User: How can a small binder cover exposed hydrophobic side chains when arginines, aspartates and histidines lie right beside them? That is the problem at this site on RP505, an uncharacterized protein from Rickettsia prowazekii.

Target: MINTNNYRIIAKRVISSATSALETLSNNIPSDFNRIIEFLLSFKGRIILTGIGKSGYIARKIAASFSSTGMPSFYLHPAEASHGDLGMITRNDLVMMLSNSGETKELFNIIEYCNNSSIKIAAMTMNKNSTLAKRSDFLLKIPECQEASLIGTPTISSLIMLSLGDAIMTVIHEERGFTRDDFKIYHPGGTIGANLTKIKNIMRSGDEIPLVYEDTSFTETIIIMNKKRLGCTLVTDKEQNLIGIITDGDLRRNIHDQIHLKTASSIMTKNPHYISSEIFAQEALNLMKAKNITNIPIVDDNIIIGIIHIHDLLSMGVS

Starting minibinder: KVTEEEYEWAFEELKRLLYEPGGEIFLKPEYEDLYGYTEEEKKERRKLRDKLMSILYKIKEEE

Folding the sequences together gives this model.
Amino acid sequence: MINTNNYRIIAKRVISSATSALETLSNNIPSDFNRIIEFLLSFKGRIILTGIGKSGYIARKIAASFSSTGMPSFYLHPAEASHGDLGMITRNDLVMMLSNSGETKELFNIIEYCNNSSIKIAAMTMNKNSTLAKRSDFLLKIPECQEASLIGTPTISSLIMLSLGDAIMTVIHEERGFTRDDFKIYHPGGTIGANLTKIKNIMRSGDEIPLVYEDTSFTETIIIMNKKRLGCTLVTDKEQNLIGIITDGDLRRNIHDQIHLKTASSIMTKNPHYISSEIFAQEALNLMKAKNITNIPIVDDNIIIGIIHIHDLLSMGVS
Amino acid sequence: KVTEEEYEWAFEELKRLLYEPGGEIFLKPEYEDLYGYTEEEKKERRKLRDKLMSILYKIKEEE
Repeated sequence: MINTNNYRIIAKRVISSATSALETLSNNIPSDFNRIIEFLLSFKGRIILTGIGKSGYIARKIAASFSSTGMPSFYLHPAEASHGDLGMITRNDLVMMLSNSGETKELFNIIEYCNNSSIKIAAMTMNKNSTLAKRSDFLLKIPECQEASLIGTPTISSLIMLSLGDAIMTVIHEERGFTRDDFKIYHPGGTIGANLTKIKNIMRSGDEIPLVYEDTSFTETIIIMNKKRLGCTLVTDKEQNLIGIITDGDLRRNIHDQIHLKTASSIMTKNPHYISSEIFAQEALNLMKAKNITNIPIVDDNIIIGIIHIHDLLSMGVS
Repeated sequence: KVTEEEYEWAFEELKRLLYEPGGEIFLKPEYEDLYGYTEEEKKERRKLRDKLMSILYKIKEEE
């Protein structure tokens, strides 16, 4: 018979270790904490969180917390960024990178991109001497901790990172009421009203929808994308069924050969995500964040009736 | 008629813009404000875009 008193002893050890680590964090708030708060209170961009494995799950949770307080935030998977989706990161964004060691190789392409492009990096790491720490504009050094698991599975370190992310979010939320007078975006009905607006009432429609046929040349595709200015175009067959989407990312992946000889169908991402005109703006934003997409077509009864850019939702206060 | 120099410039410029930070060379002006572009940056972006598009229209006419 297994000694069940041992279960509670192990559980208490894990929880006690976590409490100790959080006390250490509380007594040793990272020296750059005030600097990053001041930056976030003054900036107009998004907070893009990234990390891999367990750090990736924590990054996702922190991004959701920032979004719930009205700070636009997204999780970016390092593998997706490395496969040509770095264009989602703009120079007005802050990229917060979570890595215990600061040597997570999957982050290196994002670090290089941000450094070469003067995009601010905030590092959350145990190691102040790491590649990530040295290449970052802000260092949120978390306390070194022994993981509670015998195999070193991230347990205590995940909790420390989560707690620090929530602390940042909470400080910004409390300060916004005193420092955001010039950030007055007036929305009748407030955030709740914006979230409950149906997509059909916000979507771009008619002439605003960027459309090409599957056999449209590369050159004409670029002309249409420039004319409509949504960073994408939808691709249809001759019967106007939606068959694909071309984004700046799709162009980047194809620009390295004789692309002028290609058509829209050879460049496009097939079977793009789409939504109904009857869903709420909040549901649309949640889907777009979850799938890391910036443009989404609106399709009712197999008919393309609109398109939404993620900034259309964010600028009206959807969260 | 598009010269070889115009053609080369157009595709090299398109590659450059696609890899530029913020990467959305086909962005509506109101979205540029959200990205914090200055008025001088917007003017330069418009100038280069217009030049690129002029060449691409010529290429399209030859297609």

Advisor: It has to bury nonpolar surface while leaving polar groups a partner or access to water. The starting binder lays helix 1 against target Phe218 and Ile255, helix 2 near His311, and helix 3 along Ile222 and Ile223, with a loop crossing the site. Residues numbered above 63 always belong to the target, and mutations always to the binder. All structures and effects here come from computation, not from experiment. Each step is compared with the parent, the best design so far.

User: What does L14Y/K60I do?

Advisor: The modelled interface deteriorates sharply. In the parent, Leu14 sits against target Phe218, Ile222 and Ile255, and Lys60 against Glu220 and Ile223. The mutant cannot be placed reliably, so its contacts are unknown. Tyrosine may be too large or polar for that patch, but neither mutation is isolated.

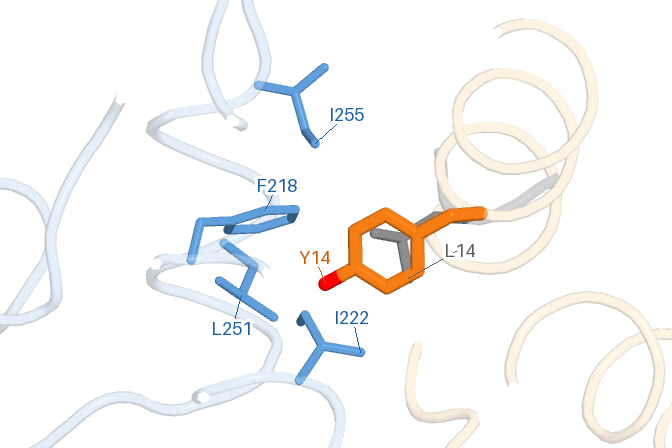
L14Y is shown with the old side chain gray, the new one orange, and target Phe218, Ile222, Leu251 and Ile255 blue. The close-ups each come from a single predicted structure, whose polar contacts are dashed; some don't hold up in repeat predictions, and the text doesn't count them.

User: And E13I/P21F/L34Y?

Advisor: This step is computed to be favorable and becomes the parent. Tyr34 in helix 2 keeps leucine's contact with target His311, while Ile13 and Phe21 have no lasting partners. Elsewhere, binder Glu24 gains hydrogen bonds to Thr294 and His309, and Leu14 leaves Ile222. The benefit may come indirectly through the loop, and no single mutation can claim it.

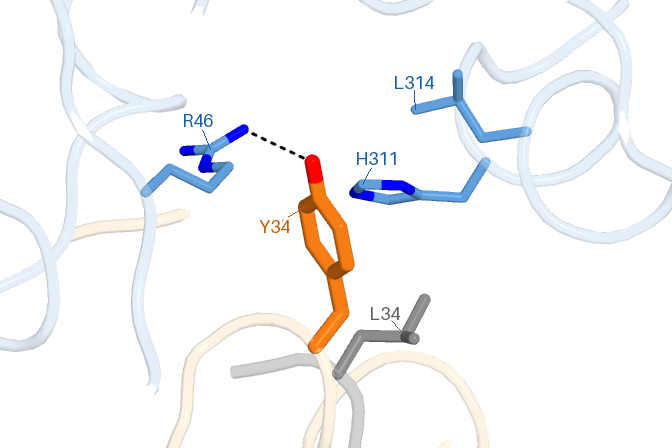
L34Y is shown with target Arg46, His311 and Leu314.

User: What about W9K/L27P?

Advisor: The modelled interface improves, and both mutations are kept. Position 9 makes no stable contact either way. In the loop, Leu27 rests on target His309, whereas Pro27 only grazes Arg229. Binder Lys28 and Tyr31 now reach Leu230, and Lys28 hydrogen-bonds to the Lys228 backbone, though Phe26 loses its backbone bonds. Proline may reshape the loop usefully, but W9K could also contribute.

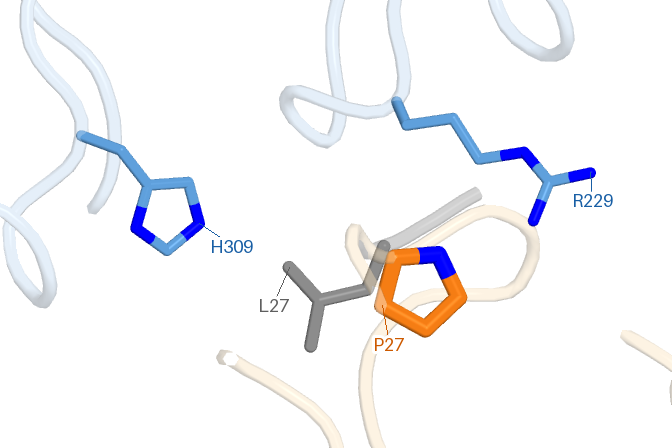
L27P is shown with target Arg229 and His309.

User: How does F11W fare?

Advisor: It is computed to be favorable and joins the parent. This helix 1 position exchanges target Ile255 and Ile259 for Phe218 and His260, and binder Tyr31 settles against Asp312. The broader indole plausibly suits those two aromatic neighbors.

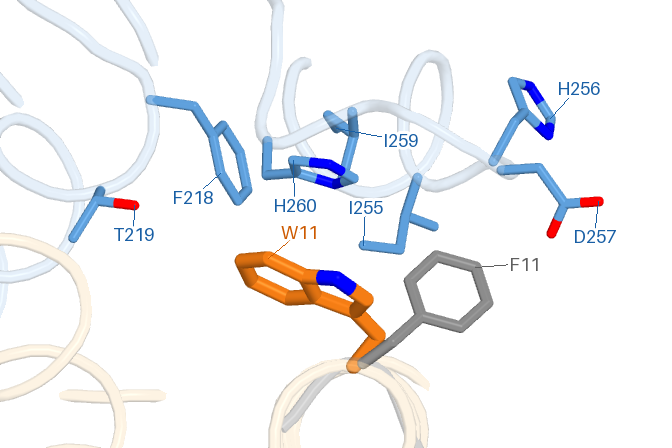
F11W is shown among target Phe218, Ile255, Ile259 and His260.

User: What happens with I25R/F26Y/M53A?

Advisor: The result is computed to be strongly unfavorable. Arg25 adds a salt bridge to target Asp248 and a hydrogen bond to Asn226. However, Tyr26 loses phenylalanine's contacts with Ile222 and Met225, and Ala53 cannot reach Ile223 or Asn226 as methionine does. The polar gains apparently fail to repay the lost packing.

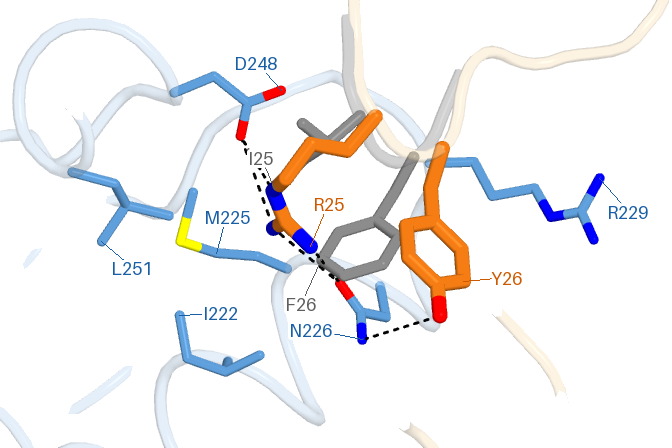
I25R/F26Y is shown with target Ile222, Met225, Asn226 and Asp248.

User: And Y31F alone?

Advisor: The modelled interface is essentially unchanged, so the parent stays. Without its hydroxyl, this helix 2 residue gives up hydrogen bonds to target Arg204 and Asp312, but its ring still meets His309 and His311. Those bonds may add little, perhaps because water competes for them.

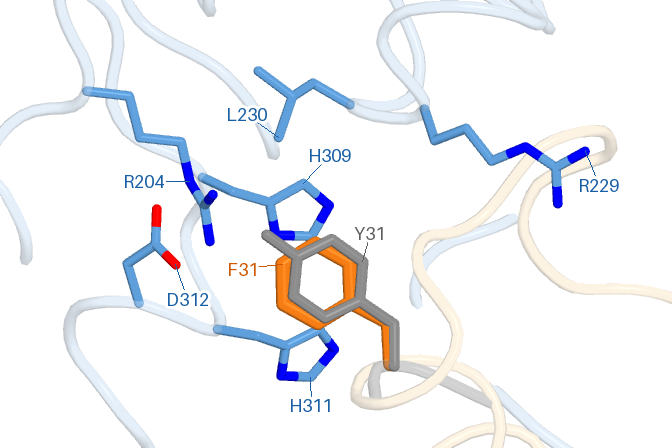
Y31F is overlaid on the old binder near target Arg204, His309, His311 and Asp312.

User: What comes of E24F/F26L/K28N?

Advisor: A large deterioration of the modelled interface. The binder shifts, and Phe24 leaves glutamate's partners, target Gly231 and His309, for Ile222, Asn226 and Leu251. Leu26 merely brushes Arg229, and Asn28 loses lysine's backbone bond to that residue. The new ring takes over part of Phe26's site, seemingly at the expense of the loop's other attachments.

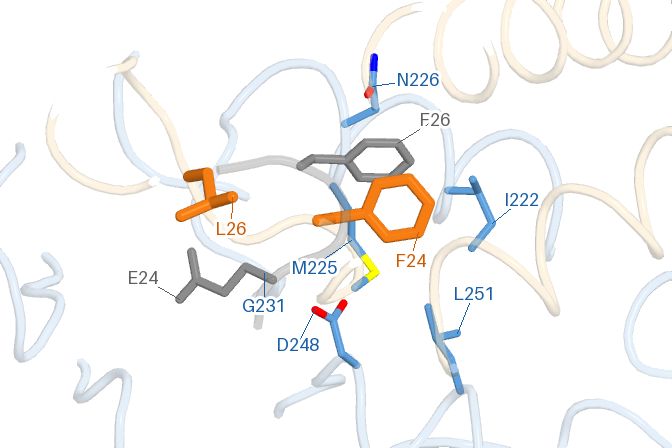
E24F/F26L is overlaid on the old binder near target Ile222, Met225, Asn226 and Leu251.

User: How about Y7V/F26S/K28R?

Advisor: This combination is computed to be unfavorable. Val7 loses tyrosine's contact with target His260. Ser26 hydrogen-bonds to Asn226 but no longer covers Ile222 and Met225. Arg28 keeps lysine's packing partners, so the two lost rings are the likelier cause.

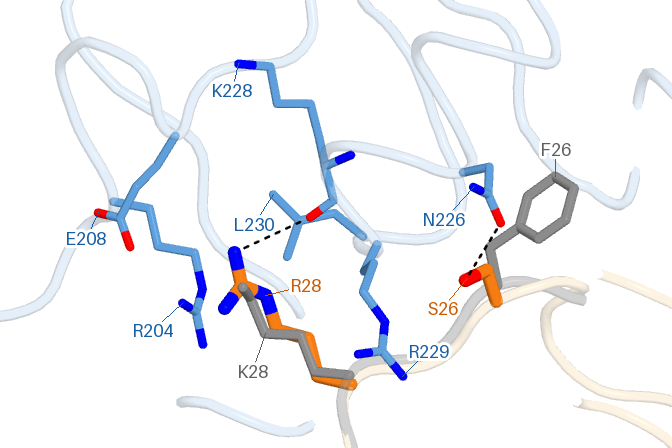
F26S/K28R is overlaid on the old binder near target Arg204, Asn226, Lys228 and Arg229.

User: What does L18D/P27E give?

Advisor: The modelled interface deteriorates greatly. Leu18 in helix 1 lies against target Asp248, Leu251, Arg252 and Ile255, while Asp18 retains only Arg252, now with a salt bridge. Glu27 engages Gly231 and His309, but binder Glu24 loses those same partners. Putting a charge in leucine's largely nonpolar seat probably costs more than the ion pair returns.

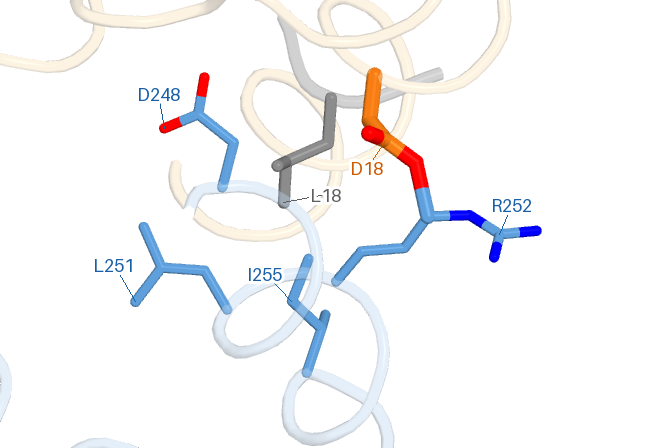
L18D is shown with target Asp248, Leu251, Arg252 and Ile255.

User: And W11F/K60L?

Advisor: The computed effect is about neutral, and the parent stands. Phe11 touches target Ile259 instead of Phe218 and His260. Leu60 still lies on Glu220 and Ile223, without lysine's salt bridge. Since F11W alone is favorable, K60L may offset its reversal, though the contacts do not show how.

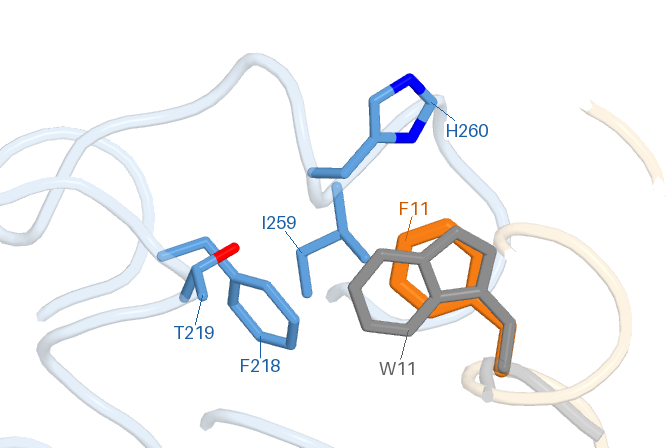
W11F is shown with target Phe218, Thr219, Ile259 and His260.

User: What is the effect of I25Y/I59H?

Advisor: It is computed to be very unfavorable. Ile25 packs against target Asp248 and bonds to it through the backbone, but Tyr25 only skims that surface. In helix 3, His59 nearly loses isoleucine's contact with Thr219. The binder also shifts, suggesting that one or both rings fit poorly.

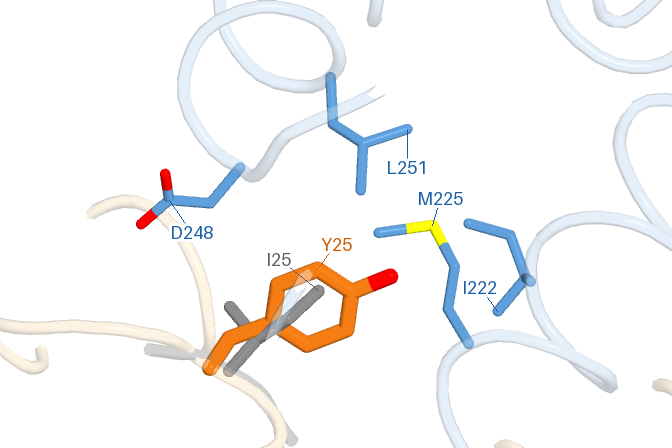
I25Y is shown with target Ile222, Met225, Asp248 and Leu251.

User: And I25K by itself?

Advisor: The modelled interface deteriorates markedly. Lys25 keeps isoleucine's contacts with target Asp248 but brings a positive charge close to Arg252, so repulsion is a plausible cause. Farther away, binder Glu30 loses its salt bridge to Arg204.

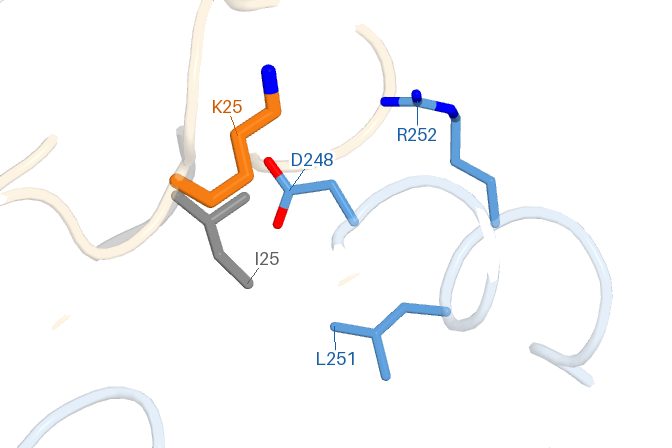
I25K is shown with target Asp248, Leu251 and Arg252.

User: Where does W11K/E24F/K28S lead?

Advisor: To a deterioration of the modelled interface. Lys11 trades target Phe218 and His260 for Ile255, Ile259 and the Asp257 backbone. With the binder shifted, Phe24 leaves His309 and takes Ile222 and Met225 from Phe26, while Ser28 loses the bond to Arg229. The two phenylalanines may be competing for one patch.

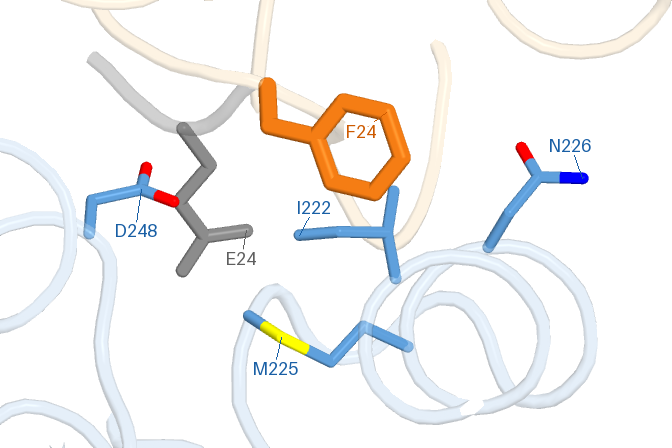
E24F is overlaid on the old binder near target Ile222, Met225, Asn226 and Asp248.

User: What about K28D/E30W/L56S?

Advisor: These are computed to be highly unfavorable together. Asp28 replaces a like-charge approach to target Arg204 with a salt bridge, but sheds lysine's packing, and Trp30 forfeits glutamate's bridge to the same arginine. In helix 3, Ser56 keeps Ile223 but loses Thr219 and Ile222. With the ion pair merely relocated, lost packing probably dominates.

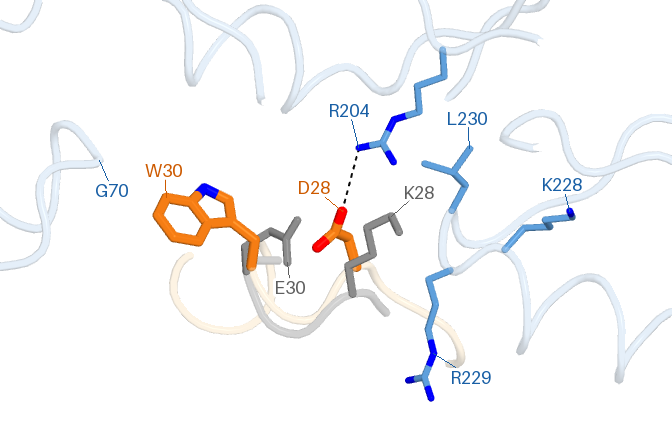
K28D/E30W is shown with target Arg204, Lys228, Arg229 and Leu230.

User: How does E24F/Y34K turn out?

Advisor: The modelled interface deteriorates. Phe24 lies along target Arg229, Leu230 and Gly231 without glutamate's hydrogen bond to His309. Lys34 keeps His311 but loses Ser315, and binder Tyr31 packs less widely. Either mutation could be responsible.

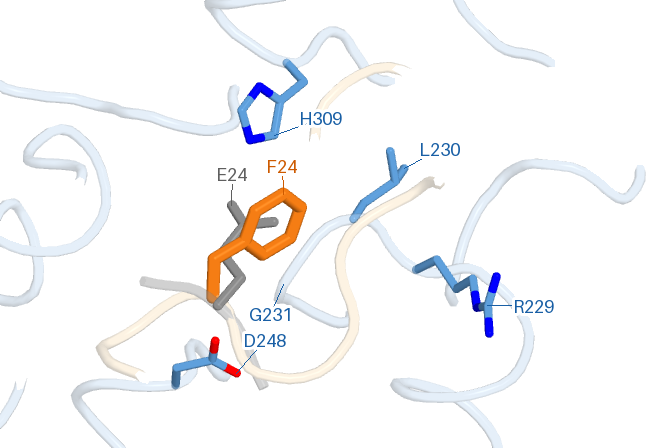
E24F is overlaid on the old binder near target Arg229, Leu230, Gly231 and His309.

User: And P27V/L56P?

Advisor: The pair is computed to be severely unfavorable. Val27, like proline, hardly meets the target, while Pro56 abandons leucine's contacts with Thr219, Ile222 and Ile223. Proline also lacks the amide hydrogen a helix needs and may distort helix 3.

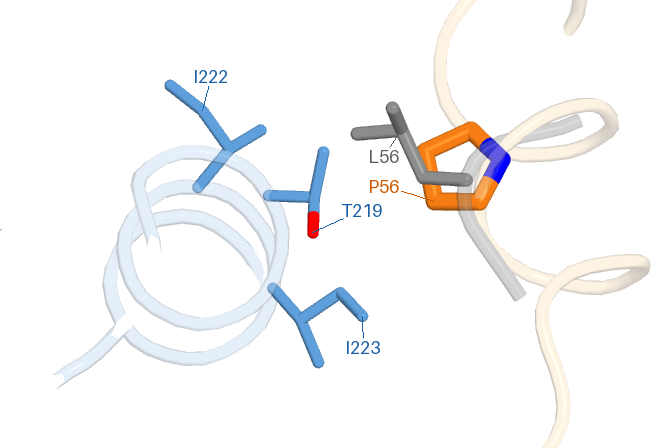
L56P is shown with target Thr219, Ile222 and Ile223.

User: Which design is best overall?

Advisor: The one carrying W9K/F11W/E13I/P21F/L27P/L34Y. Its modelled interface improves greatly on the start and is predicted with confidence.

Final sequence: KVTEEEYEKAWEILKRLLYEFGGEIFPKPEYEDYYGYTEEEKKERRKLRDKLMSILYKIKEEE

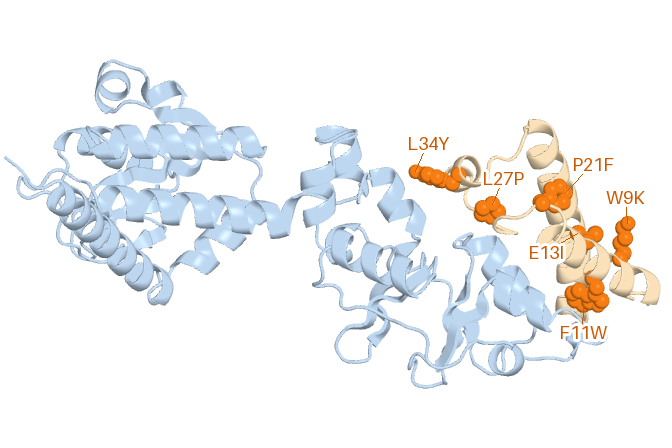
The final complex is shown with the target pale blue, the binder pale orange and the changed side chains as orange spheres.

User: So what does this target want from a binder?

Advisor: The predictions favor hydrophobic packing with polar partners around it. Helix 1 offers Trp11 to target Phe218 and His260, with leucines at 14 and 18 around Ile255. Helix 3 offers nonpolar Met53, Leu56 and Ile59 to the stretch from Thr219 to Asn226. In the loop, they favor Ile25 beside Asp248, Phe26 on Ile222 and Met225, Glu24 bonded to His309, and Pro27 followed by Lys28 along Arg229. Aromatic rings at 31 and 34 meet His311, though the Tyr31 hydroxyl seems dispensable.

They disfavor lysine at 25, phenylalanine at 24, tyrosine at 14, serine or proline at 56, and trading nonpolar packing for a salt bridge. Only positions 11, 25 and 31 are changed singly, so the other preferences are inferred from combinations.